Biochemist: The target is bacterial small ribosomal subunit protein uS19: MARSLKKGPFADDHLLKKVDEAIAKNSRKPIKTWSRRSTIFPQFVGLTFLVHNGKIFNEVYVTDDMVGHKLGEFSPTRTYHGHGKDKAKK

The starting design is an antibody Fv: VH: EVQLVQSGAEVKKPGSSVKVSCKASGYTFTGYIMHWVRQAPGQGLEWIGEIFPDKGETKYNQKFKDRATLTVDKSTSTAYMELSSLRSEDTAVYYCAREKYYGLVIIDDVWGQGTLVTVSS VL: DIQMTQSPSSVSASVGDRVTITCKASQSIDYIDAWYQQKPGKSPKLLIYKDNNLQSGVPSRFSDSGSGTDFTLTISSLQPEDFATYFCQQNLYYPVTFGGGTKVEIK

Co-folded model of the target and the binder:
Amino acid sequence: MARSLKKGPFADDHLLKKVDEAIAKNSRKPIKTWSRRSTIFPQFVGLTFLVHNGKIFNEVYVTDDMVGHKLGEFSPTRTYHGHGKDKAKK
Amino acid sequence: EVQLVQSGAEVKKPGSSVKVSCKASGYTFTGYIMHWVRQAPGQGLEWIGEIFPDKGETKYNQKFKDRATLTVDKSTSTAYMELSSLRSEDTAVYYCAREKYYGLVIIDDVWGQGTLVTVSS
Amino acid sequence: DIQMTQSPSSVSASVGDRVTITCKASQSIDYIDAWYQQKPGKSPKLLIYKDNNLQSGVPSRFSDSGSGTDFTLTISSLQPEDFATYFCQQNLYYPVTFGGGTKVEIK
């Protein structure tokens, strides 16, 4: 399968800056973001995100098996109200 | 309702190892980071490390990274902390604590009762 | 590493007194301000966190304030059950660090 240019890994620049700063500072601070469409990159592993679902921010702790998925996959827009770390599971 | 119940006190000789257990109940064990913290007699609290039980991801205080091992057993909702090459200065009460995020604030909202580990010849 | 310097190390006070405990971070820590109470032989218990968020069952005489490097816990009118040791914690940066504690004793 030839990869479409639109299917290449994407992450919003503002999100990547926040991630780079968190890593550089050894920060445990949750990263608040509206960037549901951003791809989870390997350097995101071990960070906690507060991902907006259109109504609230859900906690998303990133694990290895989430790499390559979109952040929004772990902050659903429906009636599920689980805790952020519960939502980190697939 | 949420509880962390730790294993009983231990007396160890220098050079040996200890493994402290922390059984969680009343919540989804795999959804929360578990911290390990110790308190030597008359001293403050010292962070050993953390584990995320879902996949067993760990981070350690650099001071302990060569001697501490954090693990979990998801089937029993139990976290373990093993400390090797024990010295007398490792005598302390060892605690497990559950991490919770409240907005941007990070808290340890539930603590185990503590496990006294005494290292003496 | 971020050092949390807590003062005073102990305070002797009477029931009804206002008690103020301070915690100073060695570097600016944006917004975490969590305090724990520990009674002899017991584990730490979360008391209060940023913006006066009291844990369930914690009375309103406890309050917190601070930002940047300077944080305070205030007990507005000390009660007999408040004699304990109090710790602050920064949890925003690795490694996680705690203040050295403040023991509140009966005068």

How does it sit?

Structural biologist: All structures and binding outcomes here come from computation, not experiment. H: and L: mark the binder's heavy and light chains, each numbered sequentially; unprefixed residues are the target's.

The Fv closes around Arg28, which forms salt bridges with H:Glu50 and H:Glu99 and hydrogen bonds with H:His35 and the third light-chain loop. L:Asp30 pairs with neighbouring Lys29. The third heavy-chain loop covers Pro30 and Leu50, while the second reaches Tyr61, Thr63 and Asp65. Each round is compared with the parent, the best design so far.

Biochemist: Is the variant with H:tyrosine 101 to phenylalanine, L:tyrosine 94 to glutamate and L:valine 96 to isoleucine a weaker or stronger partner?

Structural biologist: Far weaker, the prediction says, with no reliable pose. In the parent, H:Tyr101 hydrogen-bonds to Thr48, while L:Tyr94 and L:Val96 rest against Arg28. Disturbing the arginine's surroundings may be costly, but no substitution can be singled out.

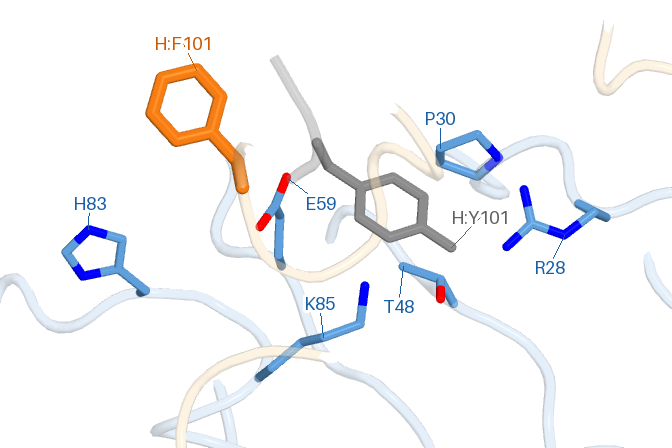
H:tyrosine 101 to phenylalanine, laid onto the parent's pose near Pro30, Thr48 and Glu59, with the old side chain gray, the new orange and target residues blue. Throughout, dashed lines are the polar contacts of just the one model drawn; the text counts only contacts that most of the models share.

Biochemist: What do L:asparagine 91 to serine and L:leucine 92 to tyrosine do to binding?

Structural biologist: They greatly weaken predicted binding. Both original residues hold Arg28 through their backbones, so a bulky tyrosine might distort that stretch. Without a trustworthy pose, that remains a guess.

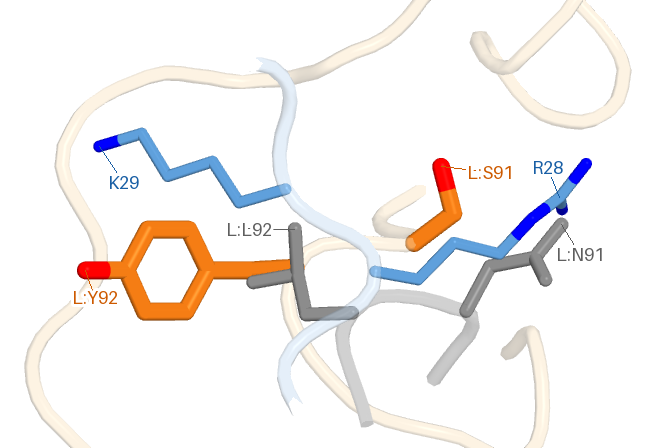
L:asparagine 91 to serine and L:leucine 92 to tyrosine, with Arg28 and Lys29.

Biochemist: Tell me what H:glutamate 99 to glutamine and L:asparagine 91 to alanine do to affinity.

Structural biologist: They raise predicted affinity, and this becomes the parent. H:Gln99 trades a salt bridge to Arg28 for a hydrogen bond, and L:Ala91 keeps only the backbone bond. L:Tyr94 also loses its hydrogen bond to Arg28, while H:Leu104 gains contact with Lys29. The contacts don't readily explain the gain; perhaps the pocket had more polar groups than it could profitably bury.

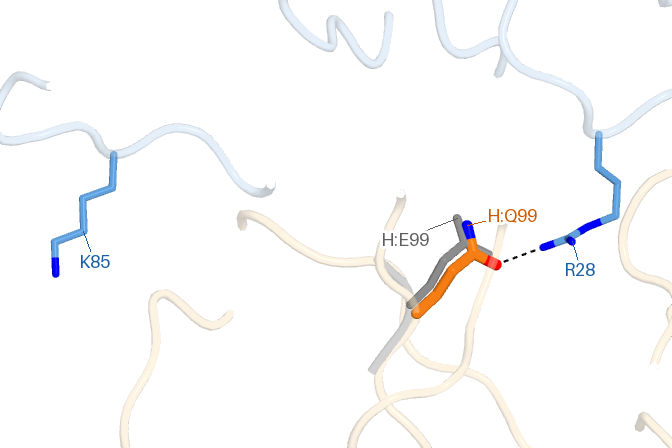
H:glutamate 99 to glutamine, with Arg28 and Lys85.

Biochemist: Rate the combination of H:phenylalanine 52 to tyrosine, H:tyrosine 102 to valine and L:leucine 92 to aspartate.

Structural biologist: Beneficial, by prediction, so all three carry forward. L:Asp92 keeps the backbone bond to Arg28 and lies against Lys29, whose positive charge plausibly suits it. H:Tyr52 covers Tyr61 and Thr63 as phenylalanine does, and neither residue at H:102 makes lasting contact. Some heavy-chain packing on Lys29 and Pro30 is lost. The credit belongs to the set.

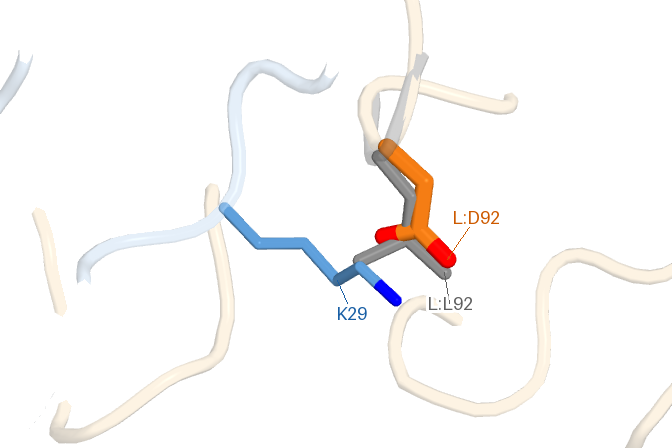
L:leucine 92 to aspartate, beside Lys29.

Biochemist: Do H:lysine 59 to glycine and H:tyrosine 101 to phenylalanine improve recognition?

Structural biologist: No, predicted recognition worsens. Glycine gives up the lysine's hydrogen bond to the Gly46 backbone. H:Phe101 keeps the ring's packing but cannot hydrogen-bond to Thr48, and H:Ile33 leaves Tyr61. Which loss matters is unresolved.

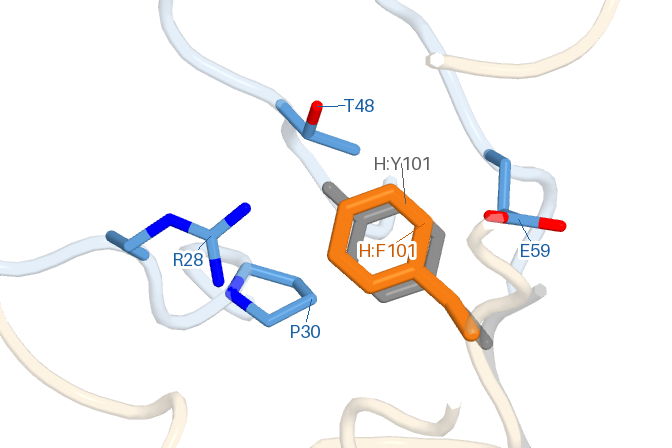
H:tyrosine 101 to phenylalanine, with Pro30, Thr48 and Glu59.

Biochemist: Do H:tyrosine 52 to arginine, H:tyrosine 101 to phenylalanine and H:isoleucine 106 to valine bring stronger binding than the parent's?

Structural biologist: No, modelled binding weakens. H:Arg52 stays on Tyr61 but leaves Thr63, bonding to Thr48 as H:101 stops doing so. The shorter H:Val106 scarcely reaches Arg28, and H:Ile33 again loses Tyr61. Thinner packing may outweigh the new bond.

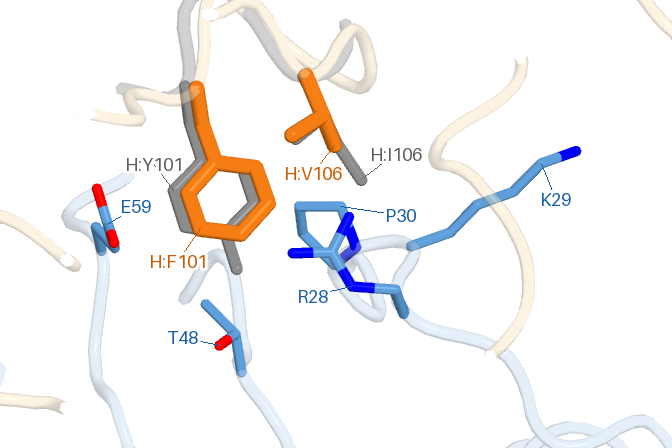
H:tyrosine 101 to phenylalanine and H:isoleucine 106 to valine, with Arg28, Pro30, Thr48 and Glu59.

Biochemist: Does H:tyrosine 52 to arginine with L:valine 96 to threonine make a weaker or stronger partner?

Structural biologist: Weaker, it appears from the model. H:Arg52 gains a salt bridge to Glu59 and a hydrogen bond to Thr48, and L:Thr96 still touches Arg28. But the pose shifts, separating H:His35 from Arg28 and H:Ile33 from Tyr61. Both arginine variants fare worse, suggesting that an aromatic ring suits H:52 better, though neither isolates it.

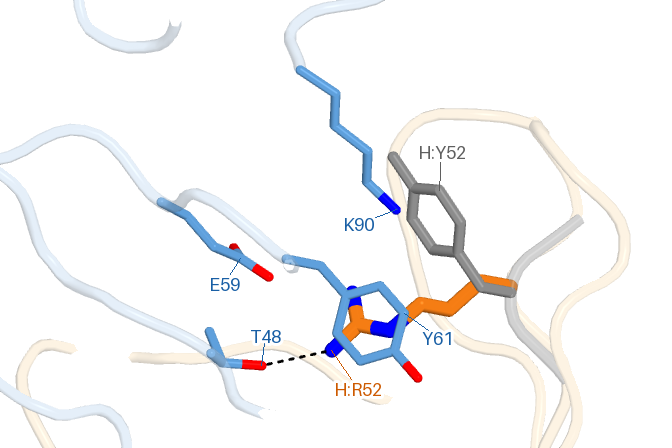
H:tyrosine 52 to arginine near Thr48, Glu59 and Tyr61, with the parent laid onto the new pose.

Biochemist: What do H:tyrosine 52 to phenylalanine, H:tyrosine 101 to aspartate and H:leucine 104 to valine do to binding?

Structural biologist: They weaken it in the prediction. H:Phe52 keeps its contacts, but H:Asp101 abandons the ring's packing and puts a negative charge near Glu59, probably repelling it. H:Val104 loses Pro30, and the binder moves, breaking the bond between H:His35 and Arg28.

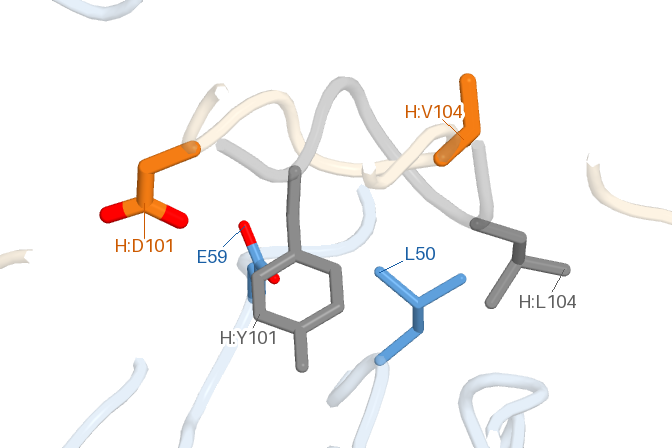
H:tyrosine 101 to aspartate and H:leucine 104 to valine near Leu50 and Glu59, with the parent laid onto the new pose.

Biochemist: Tell me how H:lysine 55 to threonine, H:tyrosine 101 to serine and H:glycine 103 to leucine affect affinity.

Structural biologist: They lower computed affinity sharply. H:Thr55 loses Thr63 and the Asp65 salt bridge. H:Ser101 exchanges broad packing for a hydrogen bond to Glu59, which H:Leu103 also touches. The pose shifts, and H:His35 releases Arg28 while H:Leu104 leaves Pro30. Redistributing bulk along this loop may unseat the binder.

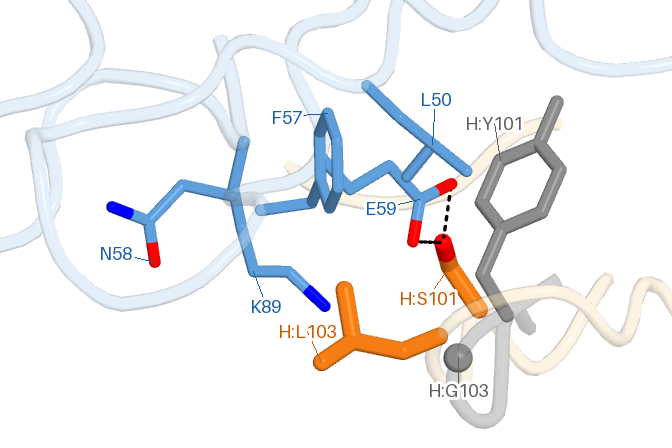
H:tyrosine 101 to serine and H:glycine 103 to leucine near Leu50, Phe57 and Glu59, with the parent laid onto the new pose.

Biochemist: Rate H:glutamate 50 to tryptophan with H:leucine 104 to alanine.

Structural biologist: Very harmful, by prediction, and no dependable pose emerges. Tryptophan puts a large ring in place of Arg28's remaining salt-bridge partner, which seems the likelier cause. However, alanine also shortens a side chain that rests on Pro30.

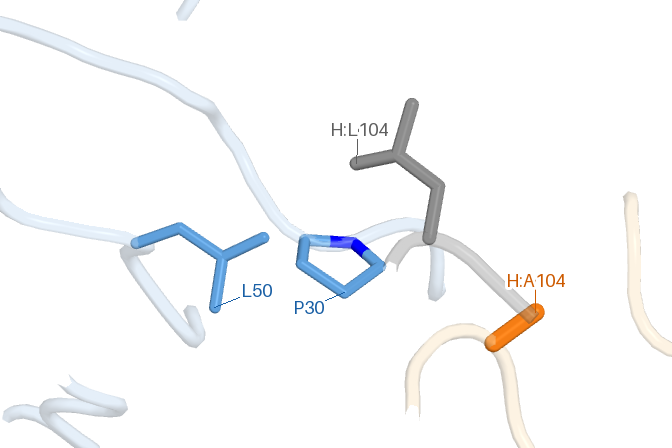
H:leucine 104 to alanine, laid onto the parent's pose near Pro30 and Leu50.

Biochemist: Do H:histidine 35 to alanine and L:tyrosine 31 to glutamate confer improved recognition?

Structural biologist: No, it is predicted to worsen. Alanine removes a hydrogen bond to Arg28, and glutamate only grazes Lys29, where tyrosine packs. An opposite charge near that lysine apparently fails to repay the two losses.

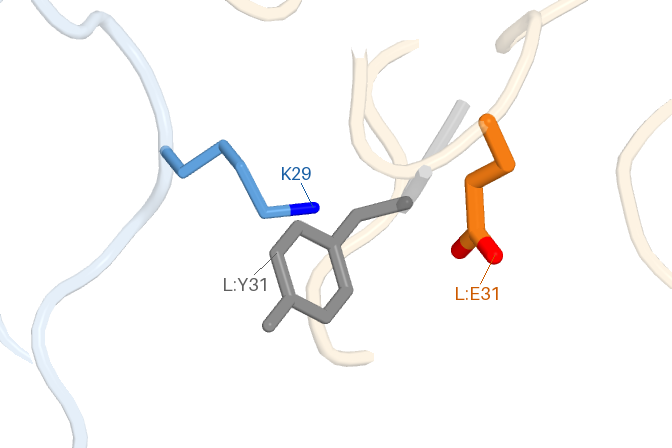
L:tyrosine 31 to glutamate, beside Lys29.

Biochemist: Do H:tyrosine 101 to threonine, H:leucine 104 to phenylalanine and L:tyrosine 31 to alanine give stronger binding?

Structural biologist: No, computed binding weakens. H:Thr101 hydrogen-bonds to Glu59 but loses the ring's packing, H:Phe104 moves from Pro30 to Lys32 and Leu50, and L:Ala31 falls short of Lys29. Uncovering Lys29 and Pro30 is a plausible cost.

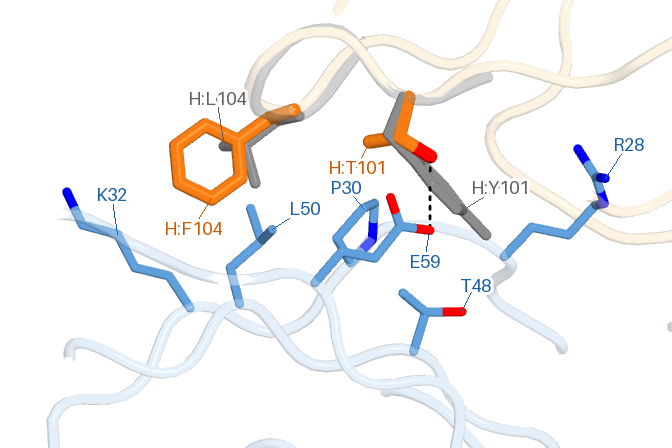
H:tyrosine 101 to threonine and H:leucine 104 to phenylalanine, with Pro30, Lys32, Leu50 and Glu59.

Biochemist: Is the variant with H:glutamate 57 to isoleucine and H:tyrosine 101 to leucine a weaker or stronger partner?

Structural biologist: Stronger in the prediction, and it becomes the parent. H:Ile57 keeps Thr63, adds Tyr61 and removes a negative charge near an acidic stretch of the target. H:Leu101 keeps Pro30 and Glu59 and swaps Thr48 for Leu50, so the Thr48 hydrogen bond is dispensable here. L:Tyr93 also gains Lys29. Better hydrophobic packing probably helps, though the two substitutions cannot be separated.

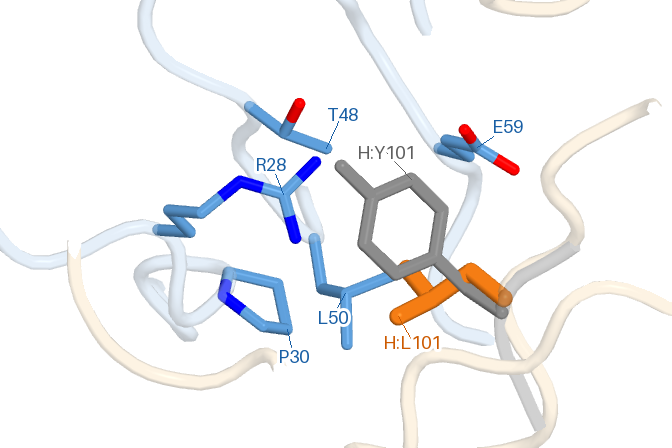
H:tyrosine 101 to leucine, with Pro30, Thr48, Leu50 and Glu59.

Biochemist: What do H:tyrosine 32 to histidine and H:leucine 104 to aspartate do to binding?

Structural biologist: Nothing notable; predicted binding holds steady and the parent stays. H:His32 loses only a glancing contact with Asp86. H:Leu104 now merely brushes Pro30 and Leu50, as does aspartate, so little seems at stake.

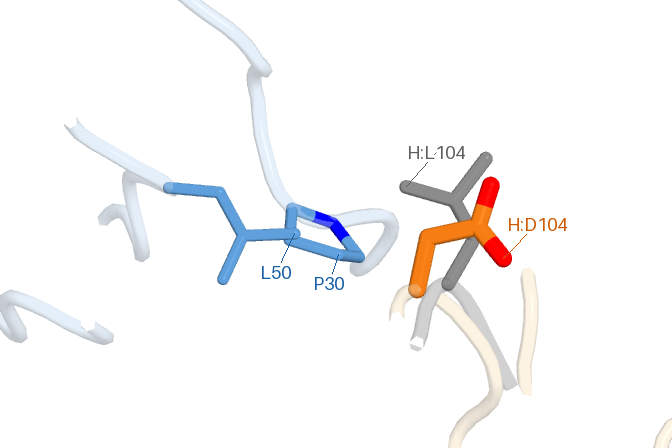
H:leucine 104 to aspartate, with Pro30 and Leu50.

Biochemist: Tell me what H:isoleucine 33 to leucine and H:leucine 104 to aspartate do to affinity.

Structural biologist: They leave expected affinity about unchanged, and neither is kept. Leucine, similar in size and greasiness to isoleucine, preserves the Tyr61 contact, while H:104 remains marginal.

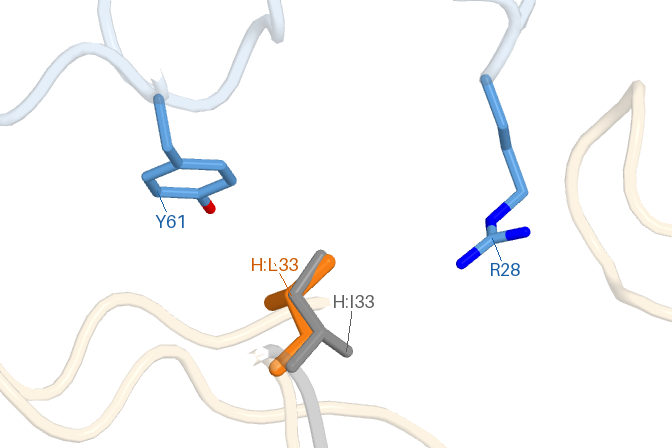
H:isoleucine 33 to leucine, with Arg28 and Tyr61.

Biochemist: Rate H:aspartate 54 to glycine with L:isoleucine 32 to leucine.

Structural biologist: Most likely neutral, by prediction, so the parent stands. H:Asp54 has only a faint contact with Thr63 to lose, and neither residue at L:32 steadily engages the target.

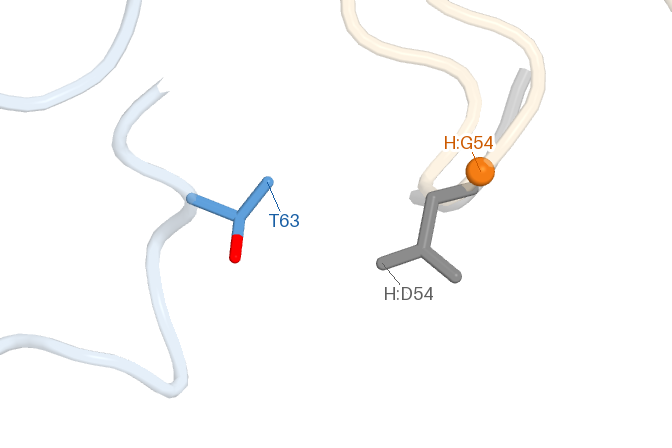
H:aspartate 54 to glycine, beside Thr63.

Biochemist: Do H:tyrosine 32 to histidine, H:lysine 55 to serine and H:leucine 104 to aspartate improve recognition?

Structural biologist: No; modelled recognition is essentially unaffected, and the parent remains. H:Ser55 keeps Thr63 but loses the Asp65 salt bridge. The other two substitutions are already neutral as a pair, so that bridge appears to contribute little.

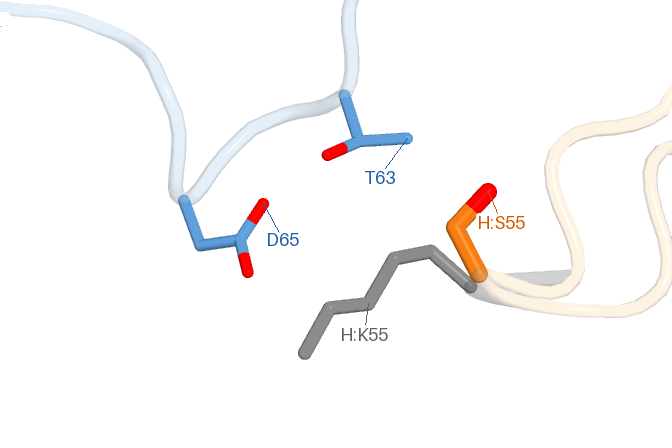
H:lysine 55 to serine, with Thr63 and Asp65.

Biochemist: Which design comes out best overall?

Structural biologist: The one from round thirteen, with a confidently modelled interface and far better predicted binding than the start: VH: EVQLVQSGAEVKKPGSSVKVSCKASGYTFTGYIMHWVRQAPGQGLEWIGEIYPDKGITKYNQKFKDRATLTVDKSTSTAYMELSSLRSEDTAVYYCARQKLVGLVIIDDVWGQGTLVTVSS VL: DIQMTQSPSSVSASVGDRVTITCKASQSIDYIDAWYQQKPGKSPKLLIYKDNNLQSGVPSRFSDSGSGTDFTLTISSLQPEDFATYFCQQADYYPVTFGGGTKVEIK

It carries H:Tyr52, H:Ile57, H:Gln99, H:Leu101, H:Val102, L:Ala91 and L:Asp92.

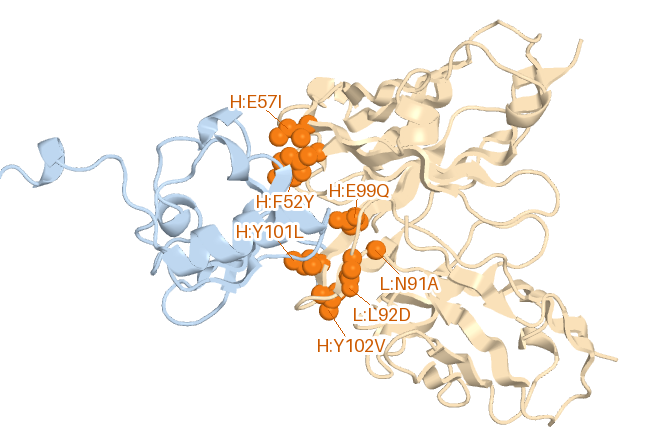
The final complex, with the target pale blue, the binder pale orange and side chains that differ from the start as orange spheres.

Biochemist: What does this target want from a binder?

Structural biologist: The predictions favor a snug pocket for Arg28: an acid at H:50, hydrogen-bonding side chains at H:35 and H:99, backbone bonds from L:91 and L:92, and packing from H:Ile106, L:Tyr94 and L:Val96. Around Lys29, they favor acids at L:30 and L:92 with tyrosines at L:31 and L:93. They also favor an aromatic ring at H:52 and aliphatic side chains at H:33 and H:57 against Tyr61, plus leucine at H:101 over Pro30 and Leu50. In the best design, H:32, H:54, H:55 and H:104 tolerate the changes tried.

Because substitutions come in groups, the warnings are inferences. The predictions disfavor crowding or stripping the Arg28 pocket, arginine at H:52, small polar or acidic residues at H:101, and losing the ring at L:31. Overall, they reward close packing around a well-held Arg28 more than additional salt bridges.